Scientist: The target is UPF0435 protein GWCH70_0415 from Bacillales: MDLSKKSAENVAYMVEKIKEKLKVLNFDAIKPSHFSEEWYDELKDIYEMVMRKNTFSPSEMQAIAEELGNLRKK

The starting nanobody, numbered sequentially like the target, is: QVQLVESGGGLVQAEGSLRLSCLVSGDYSTNNFLGWYRQAPGKQREFVARINALGDQKYADSVRGRFTISKDNSKKTLYLQMGSLQPEDTAVYYCRLIYGGIYWGQGTQVTVSS

In silico complex, binder last:
Amino acid sequence: MDLSKKSAENVAYMVEKIKEKLKVLNFDAIKPSHFSEEWYDELKDIYEMVMRKNTFSPSEMQAIAEELGNLRKK
Amino acid sequence: QVQLVESGGGLVQAEGSLRLSCLVSGDYSTNNFLGWYRQAPGKQREFVARINALGDQKYADSVRGRFTISKDNSKKTLYLQMGSLQPEDTAVYYCRLIYGGIYWGQGTQVTVSS
């Protein structure tokens, strides 16, 4: 997957992979349709960080959820 | 409301160093994206560095290895340590925050003389 290309398909892919990695944390309310390409690079930063880490503390989970919330469409 | 105030700019000789600060006033969450951008005369504003809530850092290729972004949540302050400065680093430097919206500071001038 070439995430260097900004696209709606890559946005959806990244959101779904984040949800898969963190599924034990009940992130089901987050949907790919909530995100646009506007903040693509910022979403990619979250994606890369999430995929790189093996475990997450409760405070890290809250931070990830809040950062994703900052990137949603309004 | 959120306001961003940059400081620490100035005139410096090539190969010198500067540290920029960006004070965030008003609502501040530790769970935000903070970054530095710059704009040279006659050019578009360009990305310099950003840092997320977990401390993950990203840099433009042109500054990687020379600049370091950091933040101090207790002081609500974003920093940019700039080393090995070159004349092409001359620009107005802007602090940016993403927190329920996008916020920019007024900018601080950095001038690097040869």

Colleague: All structures and binding effects here are predicted, not measured.

Scientist: Does F33W with L54Y weaken the nanobody's binding?

Colleague: Yes, it is predicted to. In the starting design, our template, F33 rests against target E42, I46, E67 and L71, and L54 against target M49, E60 and I64. Larger rings may crowd these partly hydrophobic patches, but the variant has no reliable pose to check.

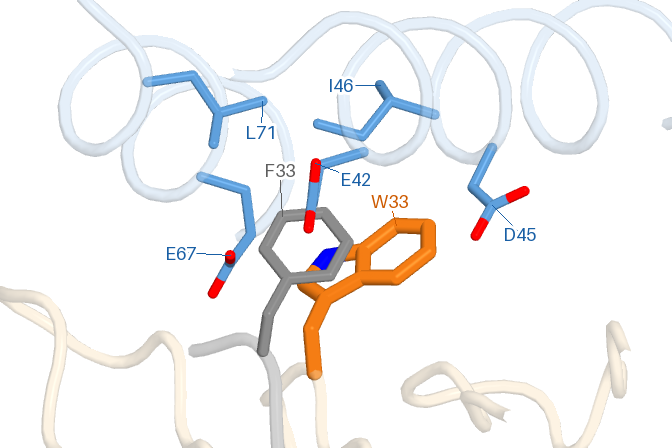
F33W beside target E42, I46, E67 and L71, with the old side chain gray, the new one orange and target residues blue. Here and below, any dashes link polar atoms that lie close in one sampled model; the description keeps to bonds found in a majority of the models.

Scientist: Which way does affinity move with F33L, R50H and A53P?

Colleague: Downward, in the prediction, and the new contacts are uncertain. Mostly neutral histidine would probably lose R50's salt bridge to target D45, while proline could disrupt A53's backbone hydrogen bond with target E67.

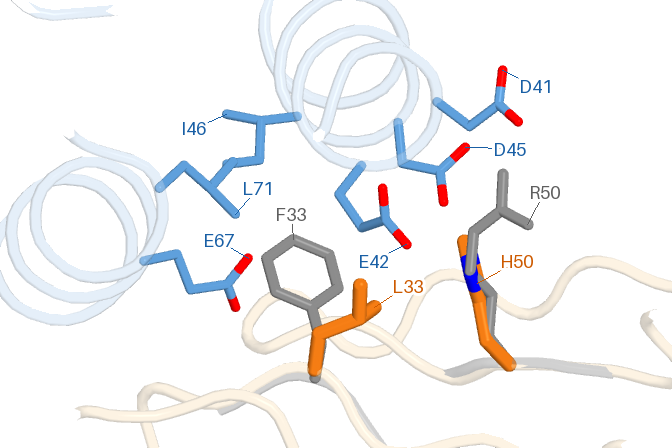
F33L and R50H overlaid on the template's pose, near target E42, D45 and E67.

Scientist: I'm worried R50S with G100K might wreck binding. Should I be?

Colleague: Yes, binding is predicted to worsen. Serine cannot form the bridge to target D45, and lysine may restrict the flexible backbone at G100, which hydrogen-bonds to target N70. Without a dependable pose, both explanations are inferences.

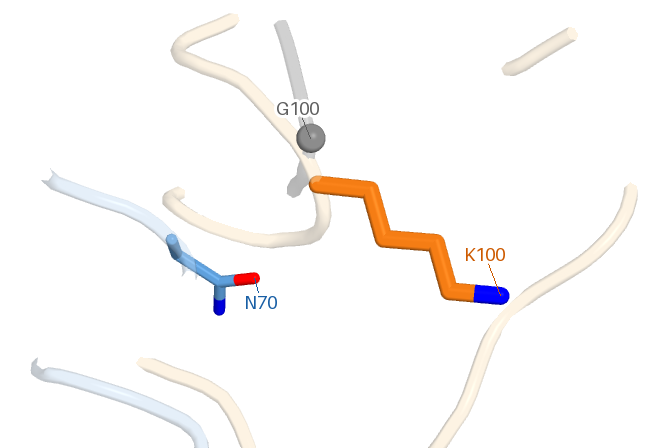
G100K beside target N70.

Scientist: Evaluate N31D with N52T: better binder, worse, or equivalent?

Colleague: Worse, as modelled, with no clear placement. N31 in CDR1 hydrogen-bonds to target E66, which could repel an aspartate. N52 in CDR2 only grazes target M49 and E67, so threonine's share is unclear.

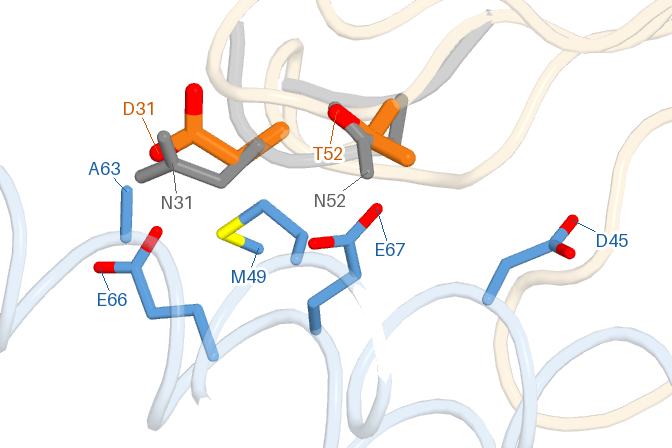
N31D and N52T near target M49, A63, E66 and E67.

Scientist: Does N31K with I98R weaken binding?

Colleague: Yes, according to the prediction. Lysine might suit target E66, but I98 in CDR3 nestles against target W39, E42, N70 and L71, a partly greasy site where burying arginine could be costly. The new contacts are unresolved.

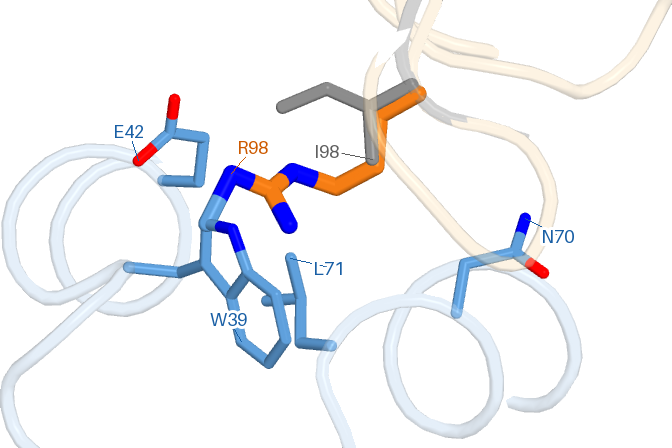
I98R among target W39, E42, N70 and L71.

Scientist: Where does affinity go with S29T and R50A?

Colleague: Predicted affinity falls. S29 merely brushes target E66, whereas alanine removes the charge R50 pairs with target D45. That loss is a plausible cause, though the edits come together and the pose is uncertain.

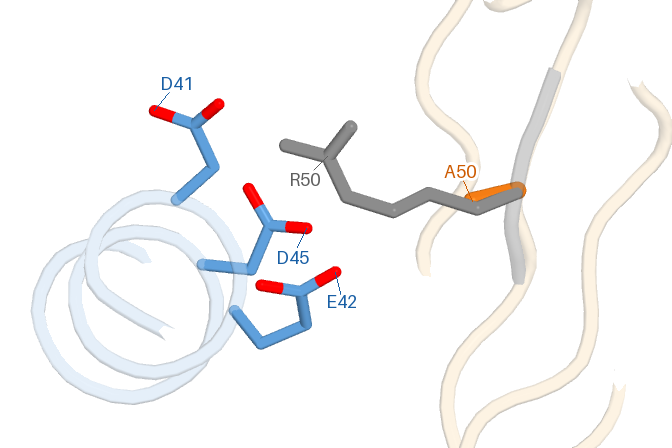
R50A overlaid on the template's pose, near target D41, E42 and D45.

Scientist: Should I worry about R50Q alone?

Colleague: Yes, weaker binding is expected. Glutamine stays polar but cannot make a salt bridge with target D45. Even without a trustworthy pose, this single edit suggests that arginine's charge or reach matters here.

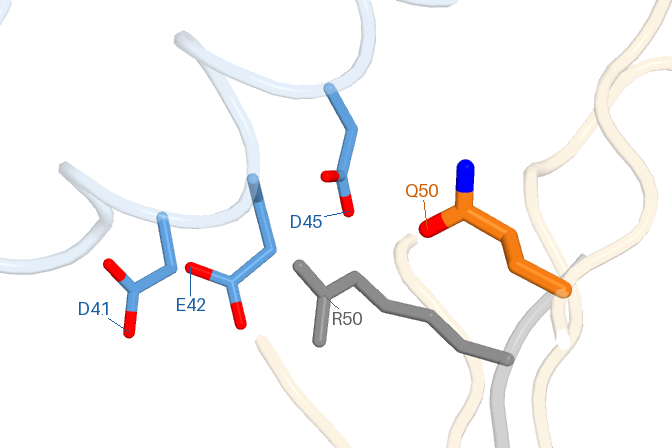
R50Q beside target D41, E42 and D45.

Scientist: Is R96P better, worse, or equivalent?

Colleague: A worse predicted binder. R96 forms a salt bridge with target E42. Proline removes that charge and may distort the base of CDR3, though the resulting complex is unclear.

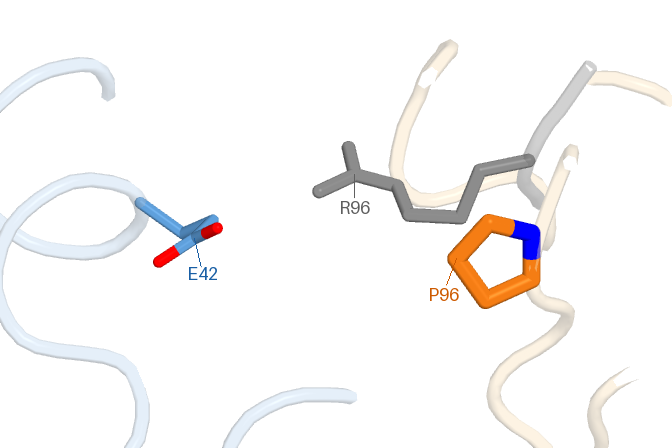
R96P beside target E42.

Scientist: Do A53V, Y99L and I102R weaken binding?

Colleague: Yes, the prediction says so, without settling on a pose. A53 sits against target E67, Y99 skims target N70, and I102 leans on target W39. Valine might crowd the first site, or arginine pack poorly at the last.

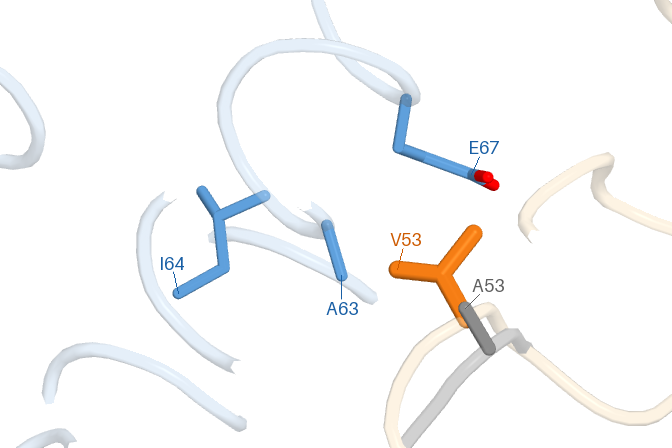
A53V near target A63, I64 and E67.

Scientist: Which direction does K58Y take affinity?

Colleague: Downward, as computed. K58 lies against target D45 and pairs with target E48. Neutral tyrosine probably suits these acids less well, although its placement is unknown. The starting design remains the template.

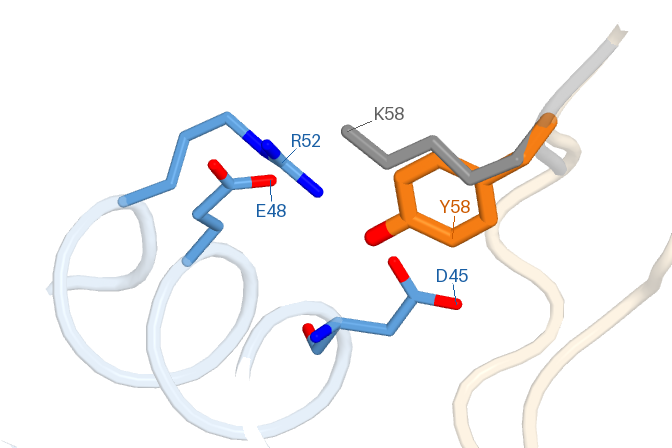
K58Y overlaid on the template's pose, near target D45, E48 and R52.

Scientist: Should I fear that N52L wrecks binding?

Colleague: No, it is predicted to enhance it. Where asparagine hardly reaches target M49 and E67, leucine packs against both and against target D45. It probably fills space beside the methionine and the acids' carbon stems. Binder R50 also gains a salt bridge to target E42, though binder K58 comes near the like-charged target R52. This becomes the template.

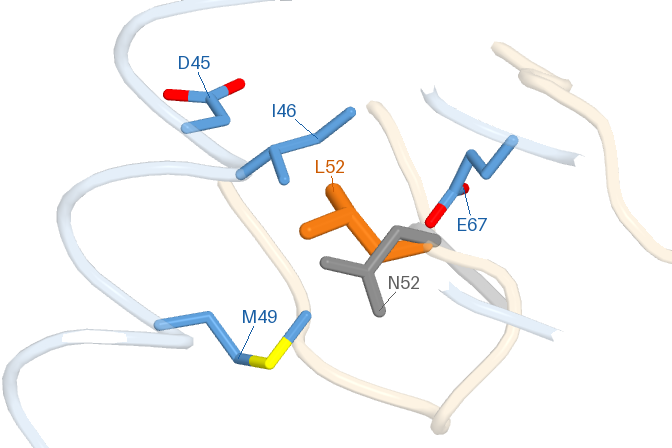
N52L among target D45, I46, M49 and E67.

Scientist: Evaluate N32P, L52I and L54M together: better, worse, or equivalent?

Colleague: Far worse, by prediction, with no credible pose. N32 lightly touches target E67 and N70, and both leucines press on target M49. Proline may bend CDR1, while the reshaped hydrophobic side chains may fit poorly. The effects cannot be separated.

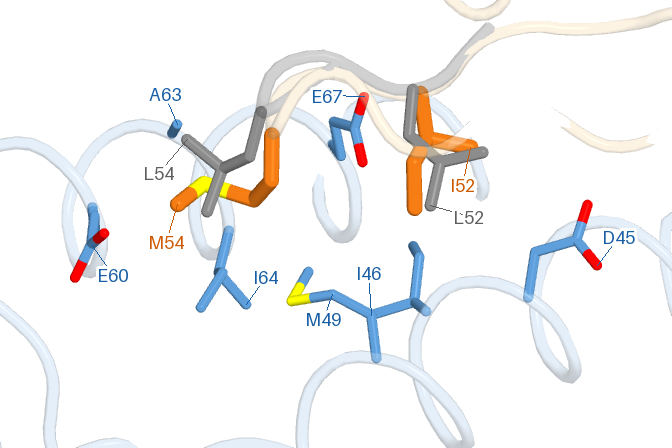
L54M and L52I near target D45, M49, E60, I64 and E67.

Scientist: Do N31R, G100R and I102T weaken binding?

Colleague: No, predicted binding strengthens. R31 stays against target A63 and E66, though asparagine's hydrogen bond to the latter goes. G100 only grazes target N70 and K74 in this template; R100 makes a backbone-to-backbone hydrogen bond with the first and lies along the second. T102 trades packing on target W39 for a hydrogen bond.

Together these may outweigh R100's closeness to the positive target R72 and some lost packing by binder F33. All three edits carry forward.

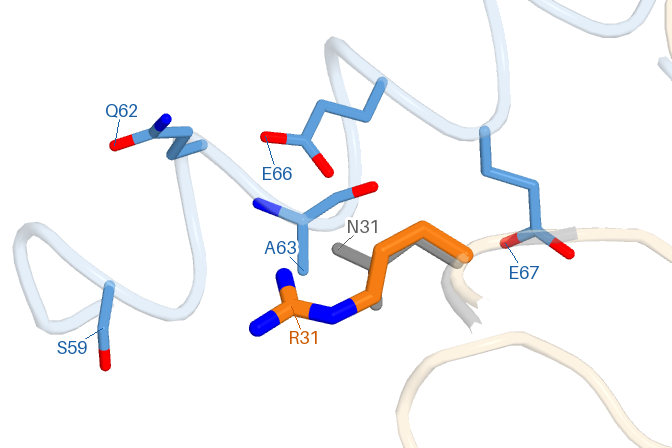
N31R near target Q62, A63, E66 and E67.

Scientist: How does affinity move with S29K, L54N and D56N?

Colleague: Sharply downward, in the prediction. K29 loses serine's hydrogen bond to target N70, N54 gives up leucine's packing against target E60 and I64, and N56 loses aspartate's salt bridge to target R52. Shedding hydrophobic and polar contacts together probably explains the large drop.

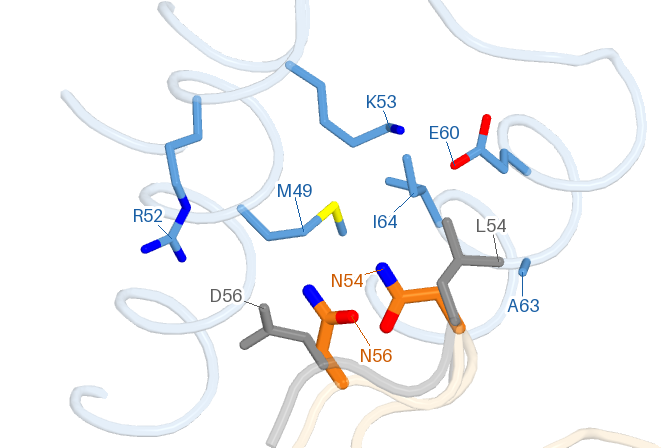
L54N and D56N near target M49, R52, E60 and I64.

Scientist: I'm uneasy about F33L with L52M. Should I be?

Colleague: Yes, binding is expected to suffer. L33 adds packing against target E67 and L71 but lacks F33's backbone hydrogen bond to the former. M52 loses leucine's contact with target M49, and binder S29 its bond to target N70. With gains elsewhere too, the contacts don't fully explain the decline.

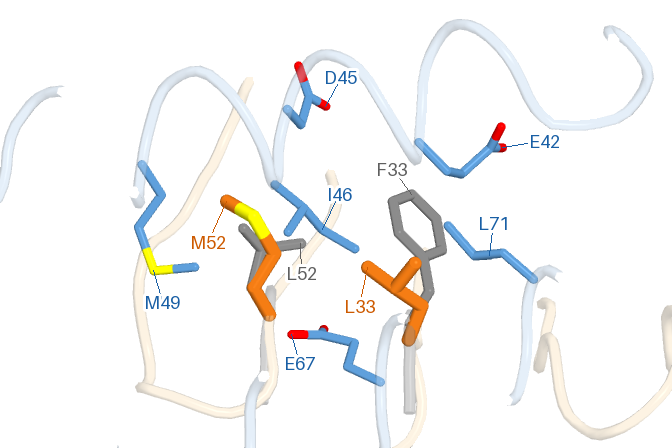
L52M and F33L among target E42, M49, E67 and L71.

Scientist: Judge F33P with I98V: better, worse, or equivalent?

Colleague: A better binder, as modelled. P33 also gives up that backbone bond, and packs against target E42, E67 and L71. V98 keeps isoleucine's contacts with target W39, E42 and L71, while binder R50 regains its bridge to target E42. Compact side chains may seat better, but the previous variant shows similar gains, so contacts alone don't explain it. Both edits join the template.

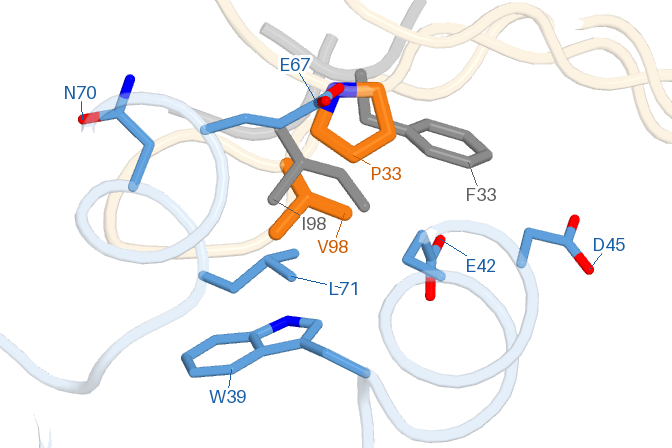
I98V and F33P among target W39, E42, E67 and L71.

Scientist: Does Y99R with T102N weaken binding?

Colleague: Yes, the predicted loss is large. Y99 packs against target N70, which R99 scarcely touches. N102 keeps threonine's hydrogen bond to target W39 but loses the one to target E38. Binder P33 also parts from target E42 and L71, suggesting a shift that new hydrogen bonds elsewhere cannot offset.

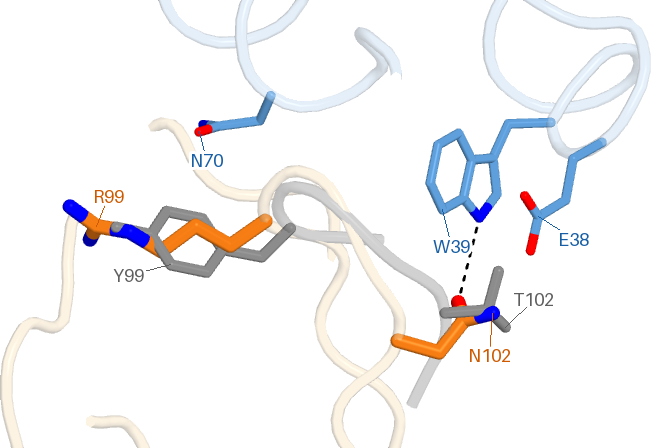
T102N and Y99R near target E38, W39 and N70.

Scientist: Which design comes out best overall?

Colleague: The template carrying N31R, F33P, N52L, I98V, G100R and I102T, which has a confidently modelled interface and far better predicted binding than the start: QVQLVESGGGLVQAEGSLRLSCLVSGDYSTRNPLGWYRQAPGKQREFVARILALGDQKYADSVRGRFTISKDNSKKTLYLQMGSLQPEDTAVYYCRLVYRGTYWGQGTQVTVSS

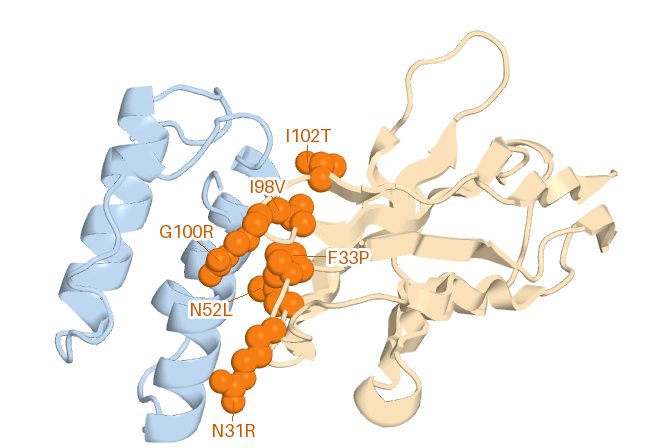
The final complex, with the target pale blue, the binder pale orange and side chains that differ from the start as orange spheres.

Scientist: What does this target want from a binder?

Colleague: The predictions favor positive side chains facing its acidic helices: R31 at target E66, R50 at target E42 and D45, K58 at target D45 and E48, and R96 at target E42. Binder D56 supplies the opposite charge for target R52.

They also favor leucines at binder positions 52 and 54 around target M49, and compact, nonpolar P33 and V98 against target L71. In CDR3, Y99 and the R100 backbone meet target N70, while T102 hydrogen-bonds to target E38 and W39.

Single edits support R50, L52, K58 and R96; the other preferences come from combinations. The predictions argue against removing those three charges and, more tentatively, against larger rings at binder positions 33 and 54, a polar residue at 54, an acid at 31 or a charge at 98.